The target is a bacterial mitomycin resistance protein. Its site is a mostly helical surface with adjoining loops, where charged side chains lie among small polar and hydrophobic ones.

Target sequence: MAASIEISSLKRAGNLQDLISVGPATLRDFELLGIRSVAQLAKSNPSKMYRRLCELTGETQDICCLDVFQAAVAQARSPRLAPEKSVWWYWSRKRKARRGKA

The binder is an antibody Fv, starting from: VH: EVQLVQSGAEVKKPGESLKISCKGSGYDFTRSGIGWVRQMPGKGLEWMGIIYPLGSVTRYSPSFQGQVTISADKSITTAYLQWSSLKASDTAMYYCARVEFMTGYDYWGQGTLVTVSS VL: DIVMTQTPLSSPVTLGQPASISCRSSQSLLYLGVFDDLSWLQQRPGQPPRLLIYDASTRFSGVPDRFSGSGAGTDFTLKISRVEAEDVGVYYCMQLYQLPRTFGGGTKVEIK

Predicted structure:
Amino acid sequence: MAASIEISSLKRAGNLQDLISVGPATLRDFELLGIRSVAQLAKSNPSKMYRRLCELTGETQDICCLDVFQAAVAQARSPRLAPEKSVWWYWSRKRKARRGKA
Amino acid sequence: EVQLVQSGAEVKKPGESLKISCKGSGYDFTRSGIGWVRQMPGKGLEWMGIIYPLGSVTRYSPSFQGQVTISADKSITTAYLQWSSLKASDTAMYYCARVEFMTGYDYWGQGTLVTVSS
Amino acid sequence: DIVMTQTPLSSPVTLGQPASISCRSSQSLLYLGVFDDLSWLQQRPGQPPRLLIYDASTRFSGVPDRFSGSGAGTDFTLKISRVEAEDVGVYYCMQLYQLPRTFGGGTKVEIK
């Protein structure tokens, strides 16, 4: 009869606003994209999210939006993600390194 | 199951107005776009435009800008394609398609045949 | 606008034999260095288009594995490993790289 309180506490973990690198601008981007939960985000693709956002706004977005989406999706997919992969500049550096080698 | 059901065939005269519909079901209508595609008799596919119902964002092909109006009503999960004054050259099959950012134009309506003749 | 050019215009094929359809774009469809934004559609006689392949090579749900897509950049190929009677129809490539979306002119697959 008596063990229900801890269960409801656990259900509030993993909100979009709790993700590292996700600020108010990114939360607005998620609203435009129709992404409402960490579970939905985990099933998404950062590059396709970026493309859809550019189409929705009619403008090429700052490419750092892609790096933030990478960090957010990585966290959504892996609750025990290595801390360095939760920051958007890790993904920015990885992206720039890939271009430098092309 | 994702379905897009379009309104029935239309026979119209030049100068008449027309609004055809595309009702989506089996998915969250606000998470996807609806694209419109024309196929003239015996011809290929032509992209007309798209609406993203969330935020009511509409984008048109330059070839169709000012020629048609694309709209949606989220409350009944329906997108629309509309002419204020039909021409004989508007005789064609018109398709709607769901636009997912993961898979693209993945589910298509059955088509609406519009015939415009004197 | 991105111009999509398909060849051949018509591909008569013996049942059980392979078919190969080419699509060329006027500019690269490689989005952000990650994926080629090219889809293949099938339109059977009297039916709406149906998605077969997206991202140049990924089969959509429910599409038989005899359909495969390949290529990158500006040159893409749709292959049907063994043509069946139900594969008769017109095949279109479609770029989703930018607006306006554009289609190839179509390739008719028919049984000879």

All structures and binding effects here are predicted by computation, and none is measured in a laboratory. HC and LC mark the binder's heavy and light chains, each numbered sequentially; residues without a chain label belong to the target.

## Round 1: LC Tyr31

Tryptophan in place of LC Tyr31, in CDR-L1, is expected to hurt binding relative to the starting design. The tyrosine rests against Arg51. The variant cannot be placed reliably on the target, so a poor fit for the larger ring is only a guess.

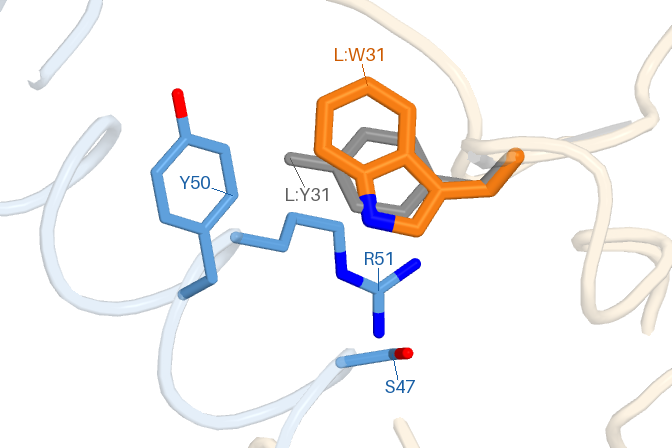
Tryptophan (orange) in place of LC Tyr31 (gray), with the target's Ser47, Tyr50 and Arg51 in blue. These views use one predicted model apiece and draw its polar contacts as dashes; a bond that most other predictions lack is treated as absent in the text.

## Round 2: HC Phe101

With tryptophan in place of HC Phe101, in CDR-H3, the design is less likely to bind, by the model. Phenylalanine sits among Ser44, Lys48, Met49 and Arg52. No dependable arrangement emerges for the variant, perhaps because this space is too tight for tryptophan. The starting design remains the current lead.

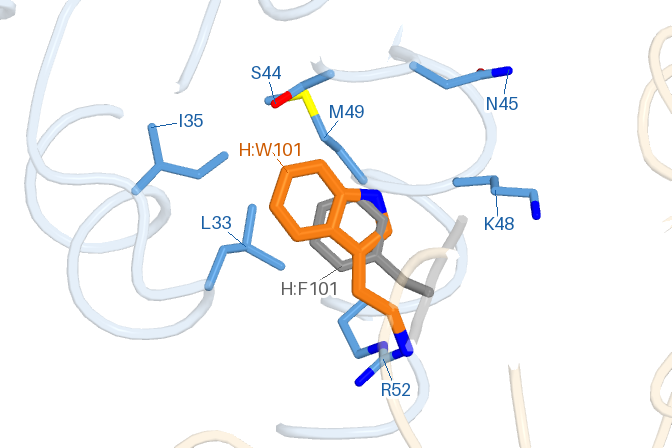
Tryptophan in place of HC Phe101, with Ser44, Lys48, Met49 and Arg52.

## Round 3: LC Val34

Aspartate in place of LC Val34, in CDR-L1, is predicted to boost binding greatly. Valine only grazes Ser47, whereas aspartate lies against it and hydrogen-bonds to both Asn45 and Ser47. A carboxylate suits these polar donors, which probably outweighs changes elsewhere, including the loss of HC Arg59's bonds to the backbone of Glu55 and Leu56. This variant becomes the current lead.

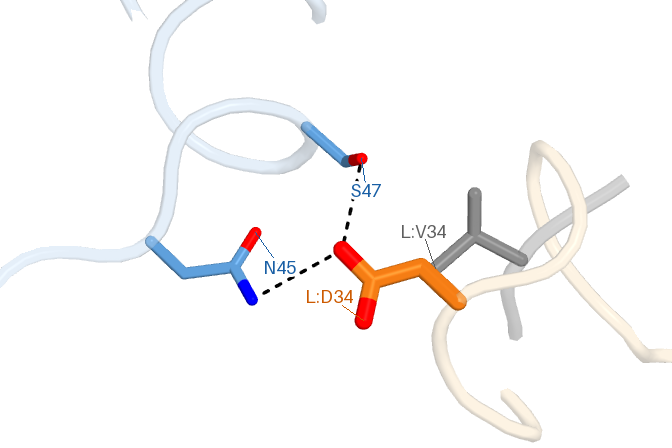
Aspartate in place of LC Val34, with Asn45 and Ser47.

## Round 4: HC Met102

Glutamate in place of HC Met102, in CDR-H3, is predicted to destabilize the complex. It stays against Ser44 and Asn45 and adds a hydrogen bond to the Asn45 backbone, but loses methionine's packing with Lys48. The new bond may not repay that loss and the cost of partly burying a charge.

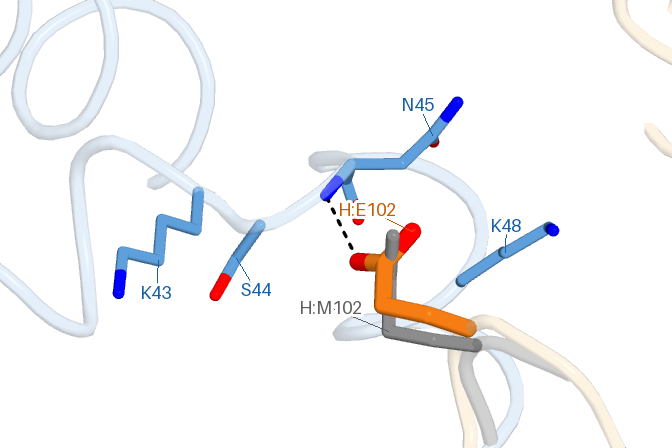
Glutamate in place of HC Met102, with Lys43, Ser44, Asn45 and Lys48.

## Round 5: HC Ser32

Aspartate in place of HC Ser32, in CDR-H1, is expected to help. Serine makes only glancing contact with Arg52, while aspartate forms a salt bridge to it. With other contacts unchanged, that charge pairing is the likely cause. The swap joins LC Asp34 in the current lead.

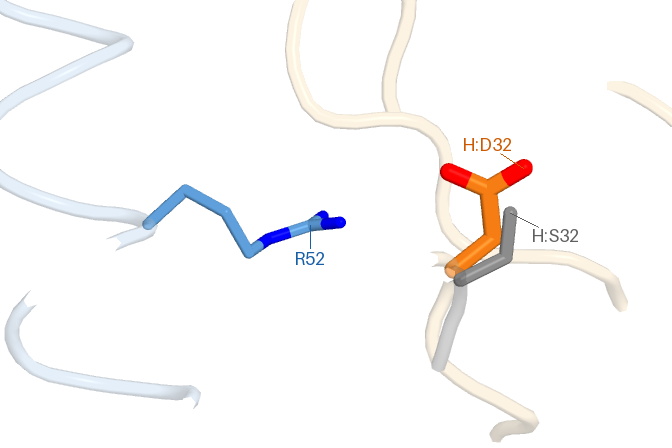
Aspartate in place of HC Ser32, with Arg52.

## Round 6: HC Arg31

Predicted binding is about the same with serine in place of HC Arg31, in CDR-H1. Serine removes a positive charge near Arg36 and keeps a hydrogen bond to the Leu32 backbone, but gives up contacts with Glu31 and Gly34. The relief and the losses may cancel, and the current lead keeps arginine.

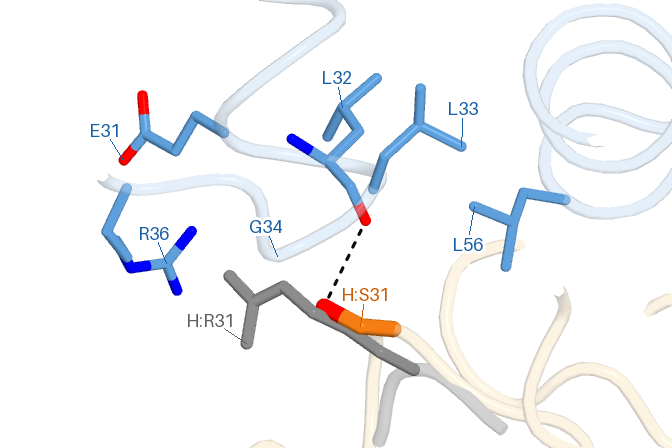
Serine in place of HC Arg31, with Glu31, Leu32, Gly34 and Arg36.

## Round 7: LC Tyr31

Tryptophan in place of LC Tyr31, now alongside both added aspartates, is predicted to diminish binding sharply. Either ring lies against Ser47 and Arg51, so the contacts do not explain the drop. Tyrosine stays.

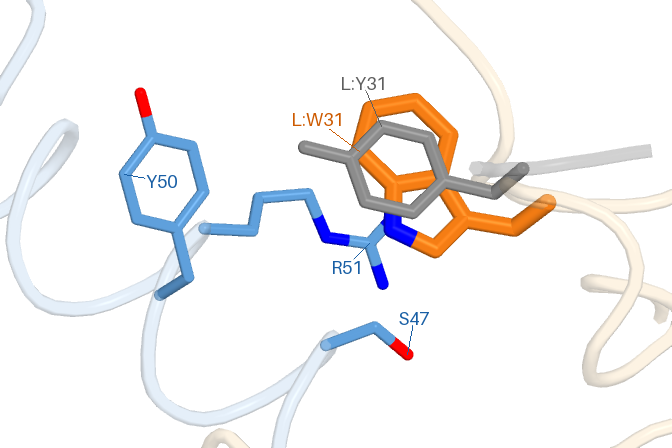
Tryptophan in place of LC Tyr31, with Ser47, Tyr50 and Arg51.

## Round 8: HC Leu54

By the model, lysine in place of HC Leu54, in CDR-H2, makes the design less likely to bind. Both side chains contact the target's Leu32. Lysine, however, brings a charge to this hydrophobic neighbour without gaining a partner, which may be the cost.

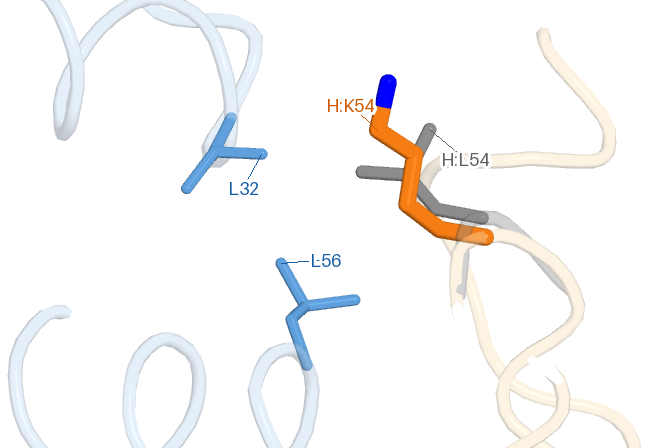
Lysine in place of HC Leu54, with the target's Leu32 and Leu56.

## Round 9: HC Val99

Aspartate in place of HC Val99, in CDR-H3, leaves predicted binding essentially unchanged. Its backbone still hydrogen-bonds to Arg52, and its side chain adds a salt bridge to the same residue. Since HC Asp32 already pairs with Arg52, another acid may earn little beyond the cost of shedding its water. The swap is not kept.

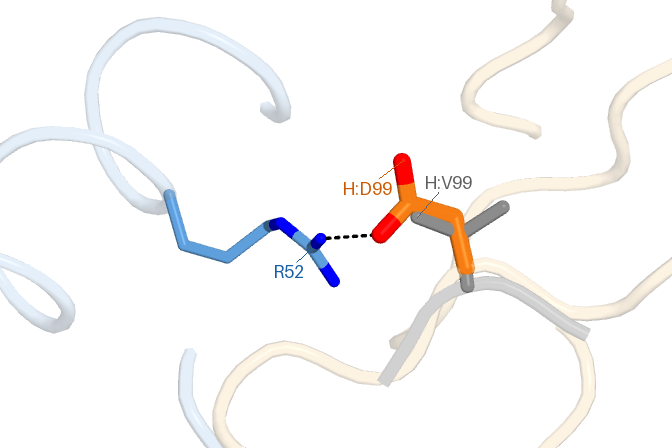
Aspartate in place of HC Val99, with Arg52.

## Round 10: HC Phe101

Isoleucine in place of HC Phe101 is predicted to stabilize the complex. It keeps the ring's contacts with Lys48, Met49 and Arg52 but lets go of Ser44. Elsewhere, HC Thr30 regains a hydrogen bond to Arg36, and HC Arg59 again bonds to the backbone of Glu55 and Leu56. A smaller hydrophobic side chain may let the heavy chain settle better, consistent with tryptophan's result in round 2. The current lead takes this swap.

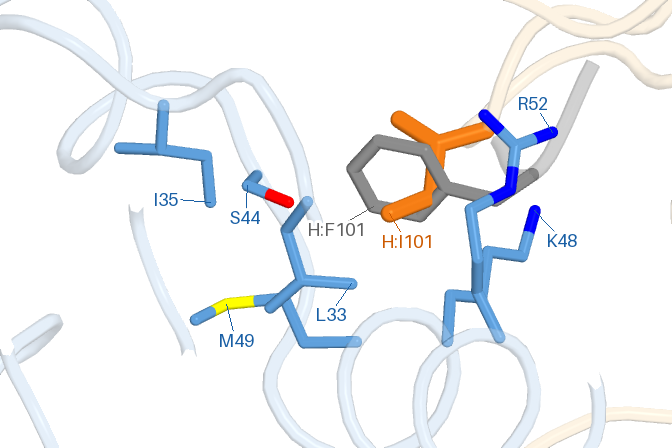
Isoleucine in place of HC Phe101, with Ser44, Lys48, Met49 and Arg52.

## Round 11: LC Phe35

Glutamate in place of LC Phe35, in CDR-L1, is expected to hurt badly. The ring lies across Ser47, Lys48 and Arg51, whereas glutamate merely brushes Asn45 and pairs with neither basic residue. Lysine and arginine have long hydrocarbon stems, and covering them appears to matter more here than offering an opposite charge.

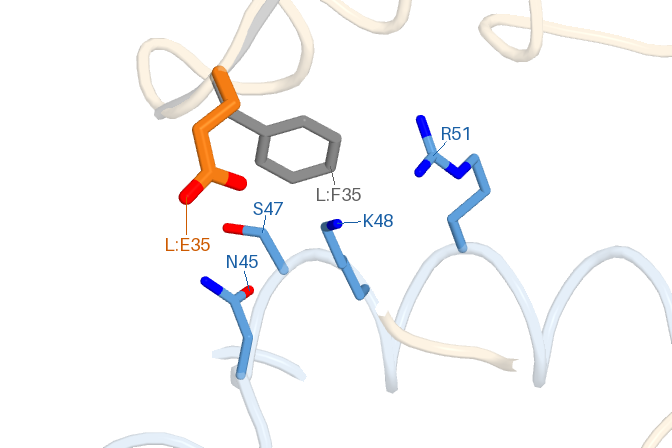
Glutamate in place of LC Phe35, with Asn45, Ser47, Lys48 and Arg51.

## Round 12: HC Leu54

With aspartate in place of HC Leu54, the design is far less likely to bind, by the model. In the current lead, leucine only skims the target's Glu31, Leu32, Gly34 and Arg36. Aspartate gains a salt bridge to Arg36, but HC Thr30 loses its hydrogen bond to that residue. Taken with the lysine result, this suggests that the position tolerates either charge poorly.

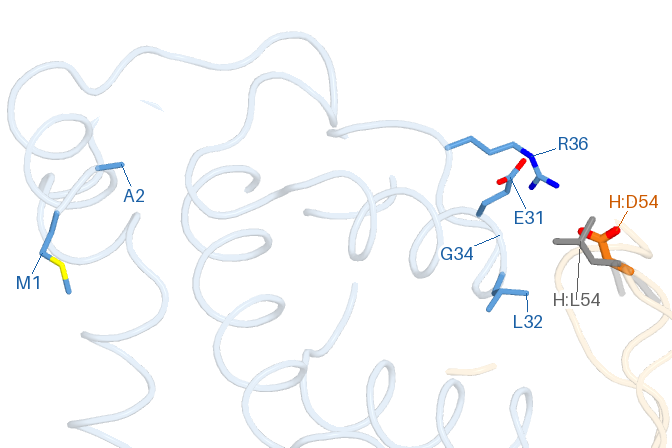
Aspartate in place of HC Leu54, with Glu31, Leu32, Gly34 and Arg36.

## Round 13: LC Arg101

Tyrosine in place of LC Arg101, in CDR-L3, is predicted to diminish binding. Arginine forms a salt bridge with Glu55, though it sits near the similarly charged Arg51. Tyrosine avoids that repulsion, leans on Glu55 and hydrogen-bonds to it, yet the salt bridge seems to be worth more.

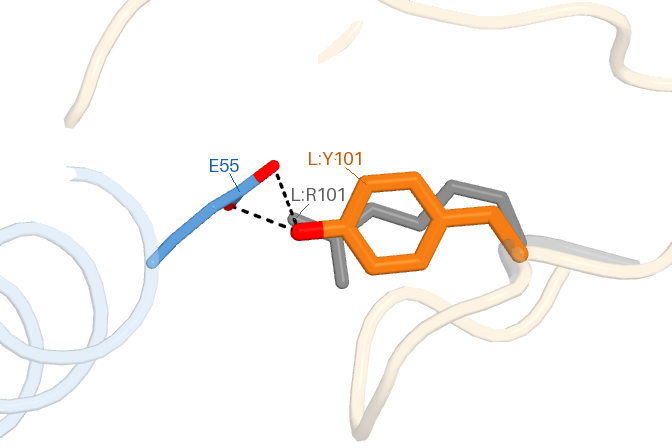
Tyrosine in place of LC Arg101, with Glu55.

## Round 14: LC Phe35

Aspartate in place of LC Phe35 is predicted to destabilize the complex severely. The ring's contacts with Ser47, Lys48 and Arg51 vanish, and aspartate finds no lasting partner. Nearby, LC Leu32 also loses hold of Ser47 and Leu66. As with glutamate, lost nonpolar coverage is the probable cause.

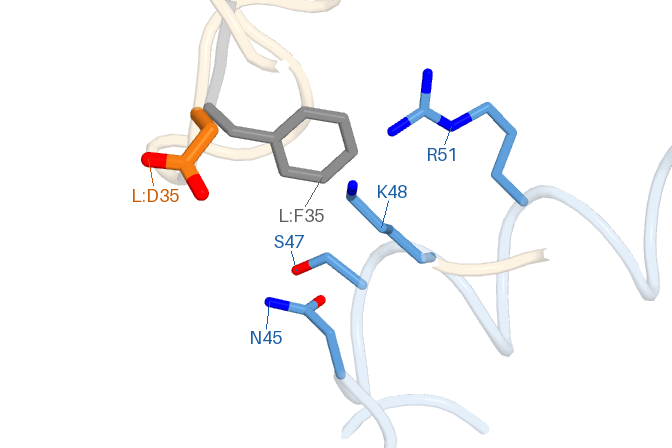
Aspartate in place of LC Phe35, with Asn45, Ser47, Lys48 and Arg51.

## Round 15: LC Tyr31

Tryptophan in place of LC Tyr31, this time with HC Ile101 present, is expected to hurt a great deal. It keeps tyrosine's contacts with Ser47, Tyr50 and Arg51 and adds a hydrogen bond to the Ser47 backbone. However, LC Leu32 parts from Leu66, LC Phe35 parts from Ser47, and the HC Arg31 backbone loses its bond to Arg52. The larger ring may fit this loop poorly, although round 7 shows a penalty without such losses.

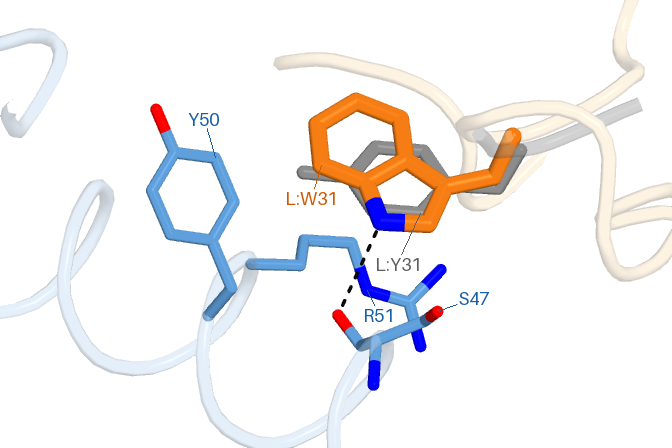
Tryptophan in place of LC Tyr31, with Ser47, Tyr50 and Arg51.

## Round 16: LC Leu32

Phenylalanine in place of LC Leu32, in CDR-L1, makes binding less likely, by the model. Like leucine, it touches Tyr50 and Leu66, but it trades Ser47 for Ile63. Meanwhile, LC Phe35 loses contact with Ser47 and Arg51, so the added bulk probably comes at that neighbour's expense. Leucine stays.

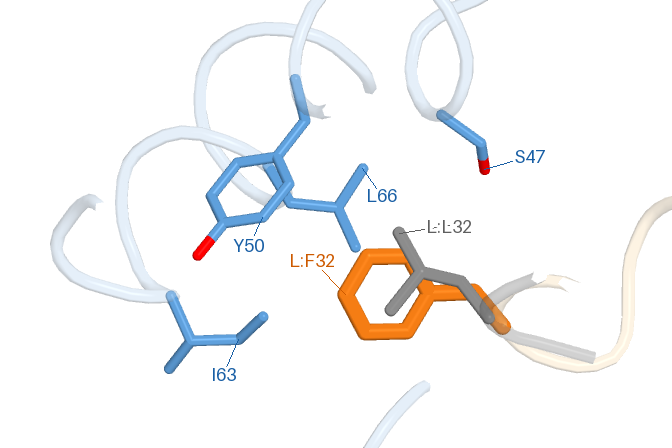
Phenylalanine in place of LC Leu32, with Ser47, Tyr50, Ile63 and Leu66.

## The best design and what the target favors

The top-ranked design comes from round 10: VH: EVQLVQSGAEVKKPGESLKISCKGSGYDFTRDGIGWVRQMPGKGLEWMGIIYPLGSVTRYSPSFQGQVTISADKSITTAYLQWSSLKASDTAMYYCARVEIMTGYDYWGQGTLVTVSS VL: DIVMTQTPLSSPVTLGQPASISCRSSQSLLYLGDFDDLSWLQQRPGQPPRLLIYDASTRFSGVPDRFSGSGAGTDFTLKISRVEAEDVGVYYCMQLYQLPRTFGGGTKVEIK

It carries aspartate in place of LC Val34, aspartate in place of HC Ser32 and isoleucine in place of HC Phe101. By the model, it is far more likely to bind than the starting design, and its interface is predicted with confidence.

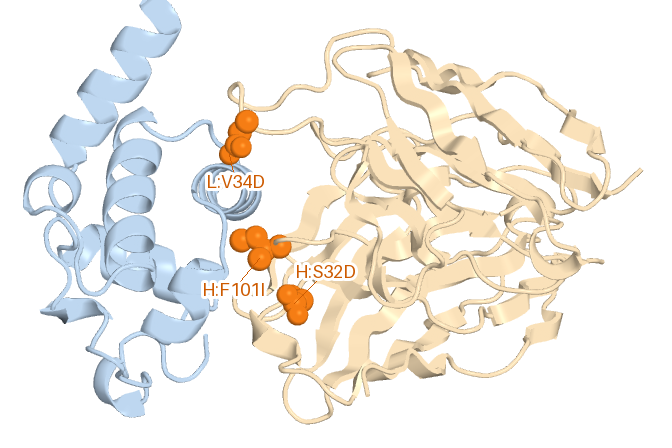
The whole final complex, with the target in pale blue, the binder in pale orange and the side chains that differ from the start as orange spheres.

The predictions favor a binder that covers the helix around Lys48, Arg51 and Arg52 with well-sized aromatic and hydrophobic side chains: LC Tyr31, LC Leu32, LC Phe35, HC Ile101 and HC Met102. Around these, they favor specific polar partners: LC Asp34 for Asn45 and Ser47, and LC Arg101 for Glu55. HC Asp32 is also favored near Arg52, though its salt bridge is not evident in the final model. Salt bridges from HC Asp28 to Arg36, LC Asp37 to Arg51 and LC Asp55 to Lys48 are present, but no swap tests them.

The predictions argue against larger rings at LC positions 31 and 32 or HC position 101, acids at LC position 35 or HC position 102, and either charge at HC position 54. Although the site is rich in basic residues, an added acid is expected to help only where it finds an available partner without sacrificing useful packing.